This is a minibinder of 93 residues built against a tail assembly chaperone from Actinomycetes; the sequence shown may be one domain of a larger protein. Both chains are numbered sequentially.

Target sequence: MSTENTGYAQFDDLLTPVADVTEDVDLGNGRRVKVRGLTRYELILSGKGTDDATLVERRNLSTCLVEPKLTLAQAERWQKASTPDVIAKVTNAIRRLSGLAEGAAKSDVPGDGDDGS

Starting binder: SNYYDEGVEQFPDPTDHLRQEVLFHEVMKELLAGYDPSLSDEELMEQLRPVMKQRMLEEGFTEEQANNPFDDPGSREYLKEHMRELLEKHLAQ

Folding the sequences together gives this model.
């Protein structure tokens, strides 16, 4: 409990990783995956050197899937095989966990966001 | 699939793998602009390997990490495919 504590963070407090927070995402086929969010450094890296949104997505999938872990090659095969809505469920979860989902209060509720929209 | 399990004593760091991918993509864009587009994928791979390996070692990656994109079957096929994509984009310009 730190409610009355006005102390500033120490360096070690900054290293409490938000990326350890994970979410299970139901793929709609009776299977689920586990994802985590991007760190700030990973977000910057994902877009570096490219304007290709498909490559950025591939990097994010490979980086953030905790279960199963995917290589870039496997993430590409998934991008080629999947319907857009299944990948969107996963990438939306990654965005929420990364703190990037402006519409998180509006649309996809973690755990209850399995409405397929 | 070899990033995560075949080497029990080494656990891949997702951030390092992302950094490695970014480095590969950037260096490939630089090098392929000067390469002969008539070379086969295998010939391009063999020309790319020593330069890329040197760049990866300079960036602090291990020898194993530097060799893996060329030696791991799945990674190697991905690399060949994406070399071709970059060459095609370059030639279209």

The site on the target is mostly helical. Tyr41, Glu42, Leu45 and Ser46 line one stretch, Leu55, Arg58, Arg59, Ser62 and Thr63 a second, and Leu72, Ala73, Gln74, Glu76 and Lys80 a third. Loops add Arg36, Lys48, Gly49 and the run Lys69-Leu70-Thr71. It is a mixed surface, with greasy patches between charges of both signs.

The binder meets it with two helices. On helix 1, Leu18 and Val22 cover target Leu45, while Glu21 forms a salt bridge with target Arg59. On helix 4, Tyr78 lies over target Arg58, Leu72, Ala73 and Glu76, and Glu81 pairs with target Lys80. Every structure and every binding effect described here is a computed estimate, and none has been tested in the laboratory.

## Round 1: His17 and Ser40

His17→Gln/Ser40→Thr in the binder: predicted to leave binding to the target about as it is. The reference stays unchanged. His17, on helix 1, has no steady contact with the target. Gln17 gains hydrogen bonds to target Ser62 and the backbone of Leu70, and rests against Leu72. Residue 40 sits in a loop away from the target before and after. The new polar contacts may simply replace equally good ones with water.

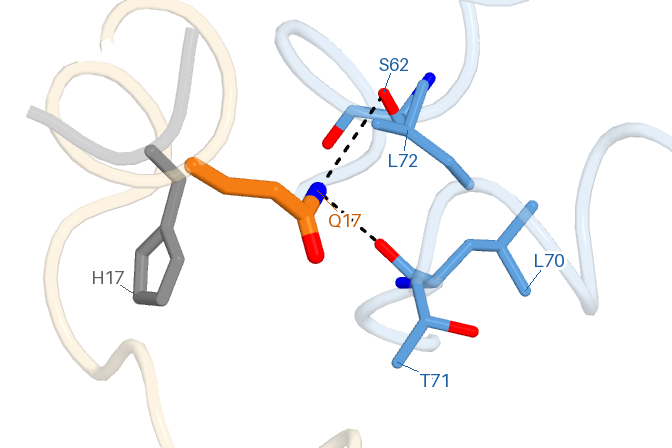
Close-up of His17→Gln, with the old side chain gray, the new one orange and target residues Ser62, Leu70, Thr71 and Leu72 blue. Each close-up shows one of several predicted models, with close polar atoms joined by dashes; some don't hold up in repeat predictions, and the text doesn't count them.

## Round 2: Ser1 and Glu85

Ser1→Arg/Glu85→Gln and binding to the target: the predicted direction is essentially none, and neither mutation is kept. Glu85, on helix 4, sits near target Glu76, a pairing of like charges. Gln85 removes that clash but makes no steady contact of its own, and residue 1 touches nothing in either form. Perhaps the repulsion costs little to begin with.

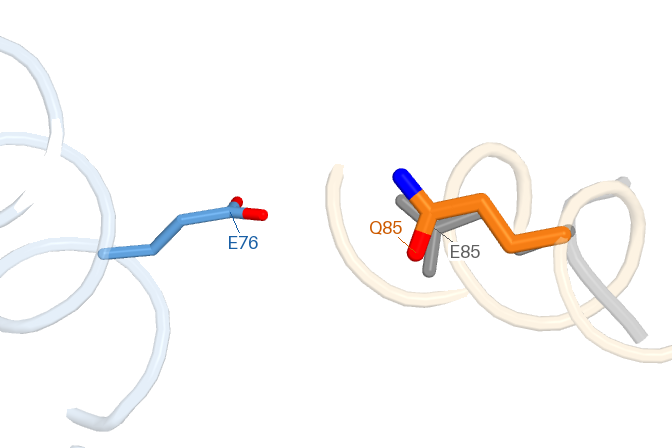
Close-up of Glu85→Gln beside target Glu76.

## Round 3: His25 and Tyr78

The His25→Asn/Tyr78→Phe variant's predicted binding falls far below the reference, which stands. In the reference, His25 packs against target Leu55 from helix 1, and Tyr78 hydrogen-bonds to target Arg58 while covering Leu72, Ala73 and Glu76. The variant's placement on the target is not reliable enough to read new contacts. Phe78 keeps the ring but lacks the hydroxyl, so a lost polar contact with Arg58 may contribute; the two mutations cannot be separated.

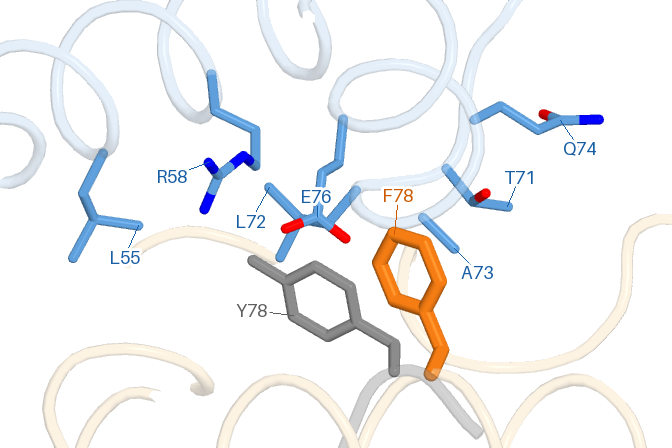
Close-up of Tyr78→Phe, laid onto the earlier design's pose, with target residues Leu55, Arg58, Thr71, Leu72, Ala73, Gln74 and Glu76.

## Round 4: His25 and Glu26

Consider His25→Val/Glu26→Tyr, which is predicted to worsen binding severely; the reference is retained. Before the change, His25 packs on target Leu55 and its neighbor Glu26 lies against target Lys48. Afterward the model gives no dependable arrangement of the two proteins. Tyr26 gives up a negative charge beside a lysine, a plausible part of the loss, though Val25 may matter as much.

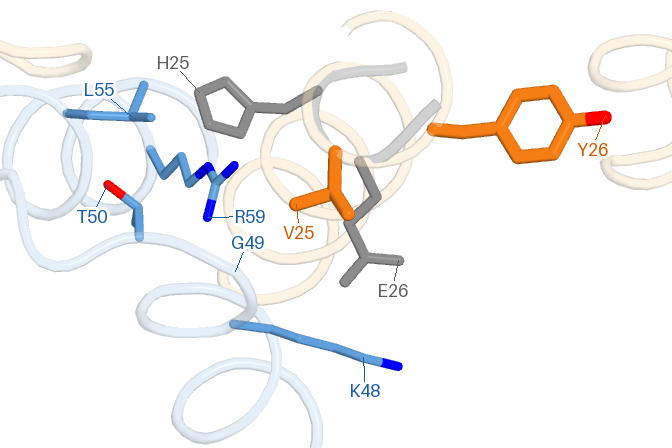
Close-up of His25→Val/Glu26→Tyr, laid onto the earlier design's pose, with target residues Lys48, Gly49, Thr50, Leu55 and Arg59.

## Round 5: Glu21 and Ala92

Under Glu21→Met/Ala92→Ser, the interface with the target is predicted to become much weaker, so the design goes no further. Glu21 sits mid-helix 1, paired with target Arg59 and packed on Leu72. Ala92, near the end of helix 4, has no steady target contact. Met21 could still offer grease to Leu72 but cannot answer the arginine's charge, which likely hurts. The variant's own contacts are too uncertain to check this.

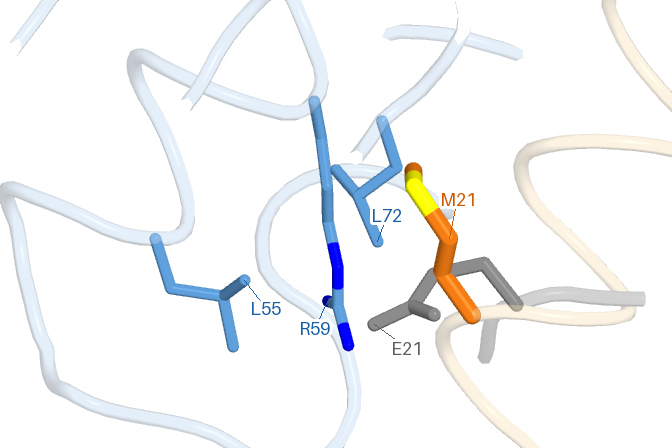
Close-up of Glu21→Met with target residues Leu55, Arg59 and Leu72.

## Round 6: Glu9 and His17

Introduced into the reference, Glu9→Met/His17→Gln is predicted to produce a gain in binding to the target, and the pair becomes the new reference. Gln17 hydrogen-bonds to the backbone of target Leu70 and packs on Thr71. Residue 9, in the loop before helix 1, touches nothing steadily in either form. Nearby, Phe11 now packs on target Lys69, Leu70 and Thr71, while Thr15 lets go of its packing on Glu42. The added loop contacts may account for the gain, but which mutation brings them is unresolved.

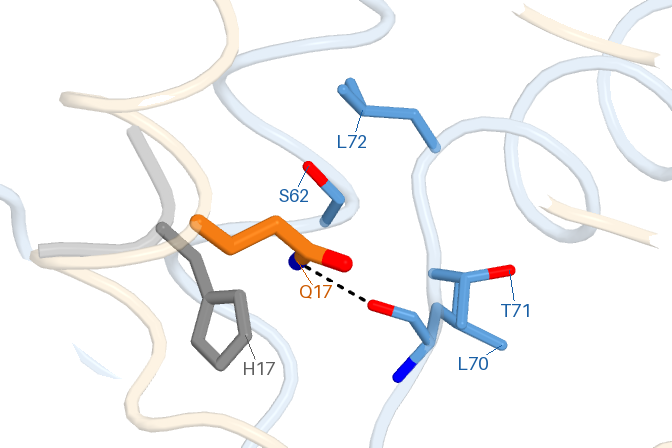
Close-up of His17→Gln in this round, with target residues Ser62, Leu70, Thr71 and Leu72.

## Round 7: Val22 and Glu81

Val22→Met/Glu81→Lys in the binder: predicted to weaken binding to the target greatly, and the reference holds. Val22 packs on target Leu45 and Lys48 from helix 1. On helix 4, Glu81 forms a salt bridge with target Lys80, despite sitting near the like-charged Glu76. Lys81 would set positive against positive at Lys80, a likely cost. No trustworthy pose emerges, so Met22's share stays open.

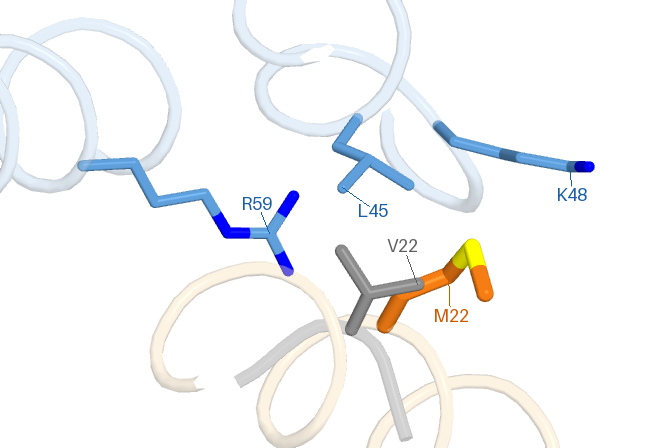
Close-up of Val22→Met with target residues Leu45, Lys48 and Arg59.

## Round 8: Thr15 and Tyr78

Thr15→Val/Tyr78→Phe and binding to the target: the predicted direction is steeply downward, and neither mutation is adopted. Thr15, early in helix 1, hydrogen-bonds to target Glu42 and packs on Tyr41. Tyr78 makes the same contacts as before, including its hydrogen bond to Arg58. Both replacements remove a hydroxyl that meets a charged target residue, which may explain the loss, although the variant's position on the target is too unsure to confirm it.

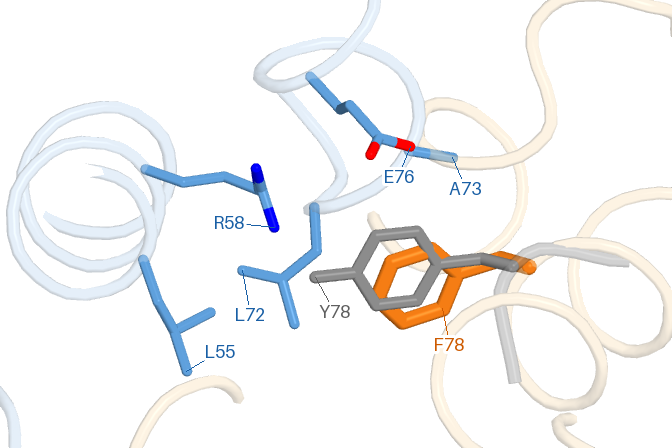
Close-up of Tyr78→Phe, laid onto the earlier design's pose, with target residues Leu55, Arg58, Leu72, Ala73 and Glu76.

## Round 9: Val8 and Glu21

The Val8→Ile/Glu21→Asp variant's predicted binding outperforms the reference, and it takes over that role. Asp21 keeps the salt bridge with target Arg59 and the packing on Leu72, but no longer packs along Arg59. Residue 8, in the N-terminal loop, has no steady target contact before or after. Thr15 regains Glu42 and Gln17 adds a hydrogen bond to Ser62, while Phe11 loses its loop packing and Glu85 comes near the like-charged target Asp52. The shorter acid may fit more neatly here, though Ile8 could also contribute.

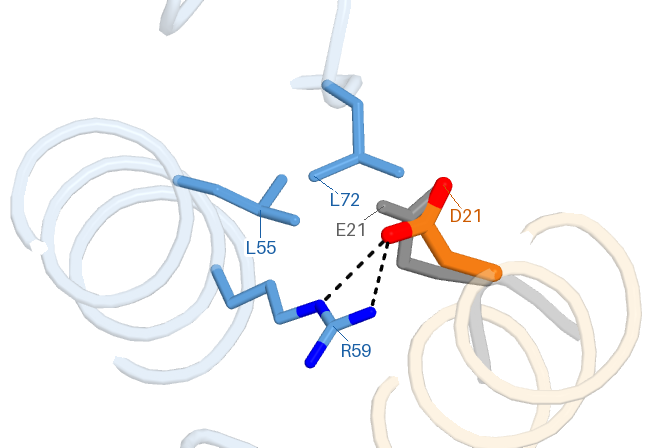
Close-up of Glu21→Asp with target residues Leu55, Arg59 and Leu72.

## Round 10: Ile8 and Gln17

Consider Ile8→Ala/Gln17→Arg, which is predicted to leave binding much the same; the reference does not move. Gln17 hydrogen-bonds to target Ser62 and packs on Thr71 and Leu72. Arg17 trades that packing for hydrogen bonds to Ser62, including its backbone, and to the backbone of Leu70. Residue 8 remains out of contact. Polar gains and packing losses perhaps cancel.

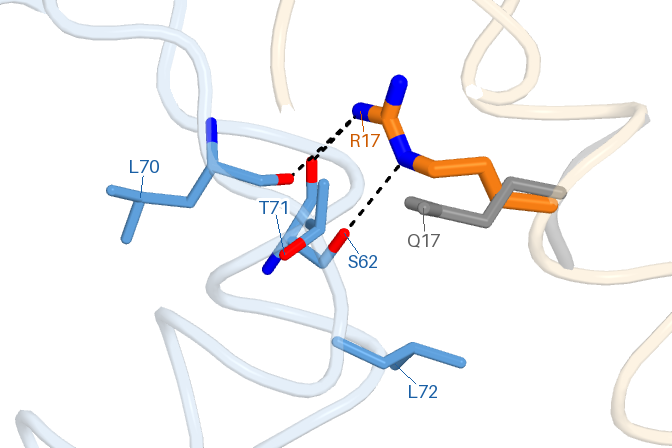
Close-up of Gln17→Arg with target residues Ser62, Leu70, Thr71 and Leu72.

## Round 11: Ile8 and His82

Under Ile8→Leu/His82→Gln, the interface with the target is predicted to become stronger, and this design is the new reference. His82, on helix 4, hydrogen-bonds to target Glu76; Gln82 bonds to both Glu76 and Arg58. Phe11 again packs on Lys69, Leu70 and Thr71, while Thr15 gives up its packing on Glu42. A neutral amide can satisfy an acid and a base together, which may help. Leu8 makes no steady target contact, but its influence cannot be excluded.

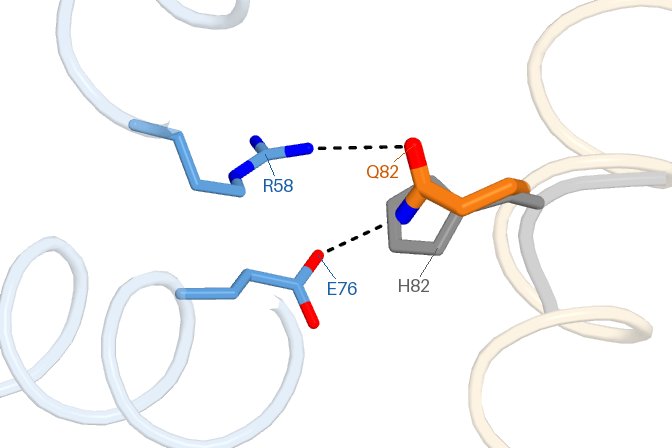
Close-up of His82→Gln with target residues Arg58 and Glu76.

## Round 12: Pro12 and Arg19

Introduced into the reference, Pro12→Lys/Arg19→Lys is predicted to produce a loss in binding to the target, so both are dropped. Pro12 only grazes target Thr71, and Lys12 has no steady contact. Arg19 brushes Tyr41 and Leu45, whereas Lys19 packs on Tyr41. Leu18 gains Thr63, but Phe11 loses all its loop packing. That loss may matter, yet it also accompanied the gain in round 9, so it is not a full explanation.

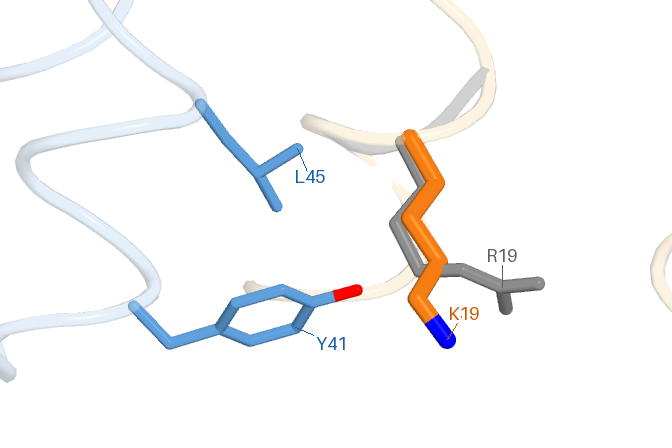
Close-up of Arg19→Lys with target residues Tyr41 and Leu45.

## Round 13: Glu81 and Gln82

Glu81→His/Gln82→Glu in the binder: predicted to leave binding to the target roughly unchanged, and the reference remains. His81 gives up the salt bridge with target Lys80 but hydrogen-bonds to Glu76 and packs on it. Glu82 loses the hydrogen bonds to Arg58 and Glu76, keeping only a glancing touch on Leu55. Relief of the like-charge contact between residue 81 and Glu76 may offset some of these losses.

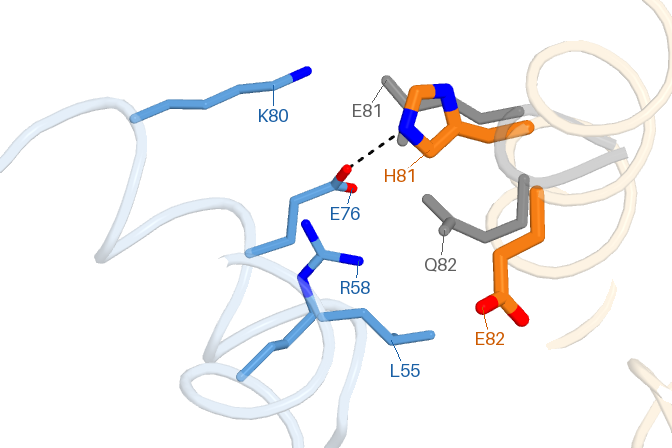
Close-up of Glu81→His/Gln82→Glu with target residues Leu55, Arg58, Glu76 and Lys80.

## Round 14: Phe11 and Asp21

Phe11→Tyr/Asp21→Pro and binding to the target: the predicted direction is sharply downward, and the reference is untouched. Phe11 packs on target Lys69, Leu70 and Thr71, and Asp21 holds Arg59 from within helix 1. Proline tends to disrupt a helix and carries no charge for Arg59, a probable cause of trouble. With no dependable pose, the effect of Tyr11 cannot be judged.

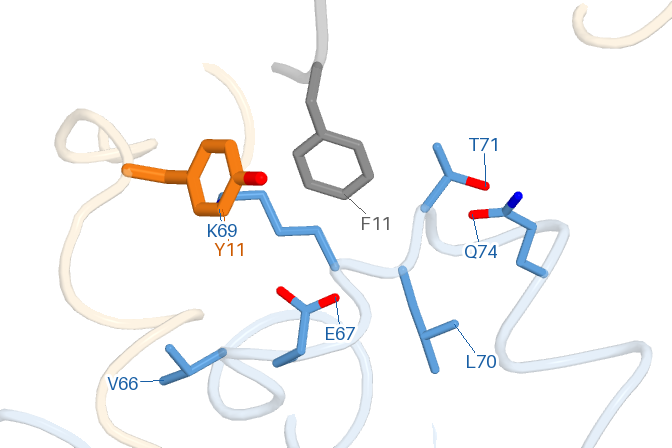
Close-up of Phe11→Tyr, laid onto the earlier design's pose, with target residues Val66, Glu67, Lys69, Leu70, Thr71 and Gln74.

## Round 15: Leu18 and Glu81

The Leu18→Phe/Glu81→Lys variant's predicted binding is far poorer than the reference's, and it is set aside. Leu18 nestles against target Glu42, Leu45, Ser46 and Arg59, and Glu81 again pairs with Lys80. Phe18 is bulkier and may not fit that pocket, while Lys81 repeats the charge reversal of round 7. The modeled pose is too uncertain to divide the blame.

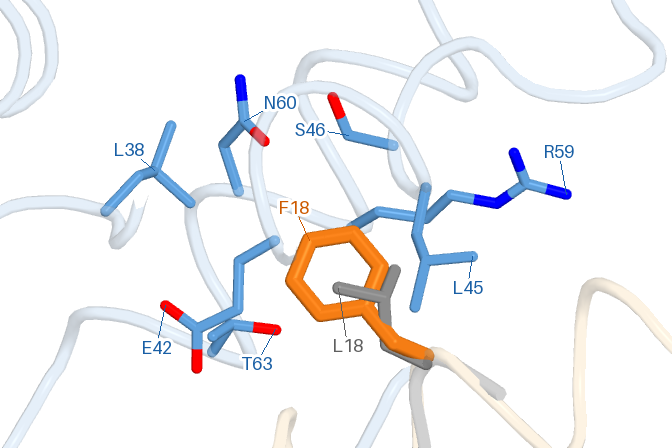
Close-up of Leu18→Phe with target residues Leu38, Glu42, Leu45, Ser46, Arg59, Asn60 and Thr63.

## Round 16: Lys29 and Lys89

Consider Lys29→Asp/Lys89→Leu, which is predicted to worsen binding; the reference stays in place. Lys29, toward the end of helix 1, barely reaches target Gly49, and Asp29 does not reach it steadily. Lys89, on helix 4, has no steady target contact, and neither does Leu89. The contacts are too slight to explain the drop.

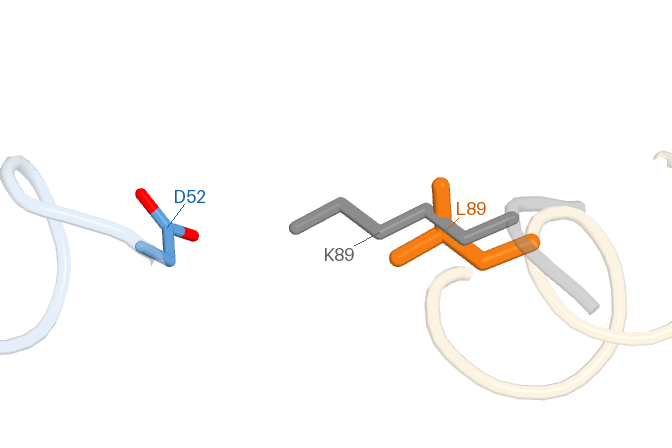
Close-up of Lys89→Leu with target residue Asp52.

## The final design

The best design is the reference set in round 11. It differs from the start by Val8→Leu, Glu9→Met, His17→Gln, Glu21→Asp and His82→Gln, and its predicted binding is far better than the starting design's.

Final binder: SNYYDEGLMQFPDPTDQLRQDVLFHEVMKELLAGYDPSLSDEELMEQLRPVMKQRMLEEGFTEEQANNPFDDPGSREYLKEQMRELLEKHLAQ

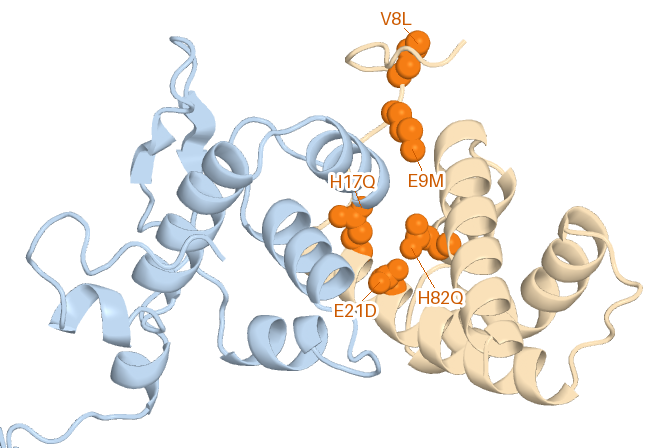
The whole final complex, with the target pale blue, the binder pale orange and the side chains that differ from the start shown as orange spheres.

## What this target wants from a binder

The predictions favor a helix 1 that places compact aliphatic side chains, Leu18 and Val22, over target Leu45. The larger Phe18 and Met22 appear only in failing pairs, so the warning against them is provisional. Position 21 wants an acid for target Arg59: Asp and Glu both serve, while Met and Pro coincide with large losses. Position 17 suits a polar side chain reaching Ser62 and Leu70, with Gln and Arg about equal.

On helix 4, Tyr78 looks worth keeping, since Phe there accompanies two large losses, each with a partner mutation. Position 81 is best kept free of lysine, which also fails twice in company; His is tolerated alongside Glu82. Gln82 can engage Arg58 and Glu76 together, though its benefit is not isolated from Leu8. Removing Glu85's charge gains nothing visible.

His25 and Thr15 are also safer left alone, with the same caveat about paired mutations. Phe11 offers useful packing on the 69–71 loop, but that contact comes and goes even among improved designs. Finally, positions 8 and 9 never touch the target steadily, yet they change in the improved designs, so residues outside the interface still deserve attention.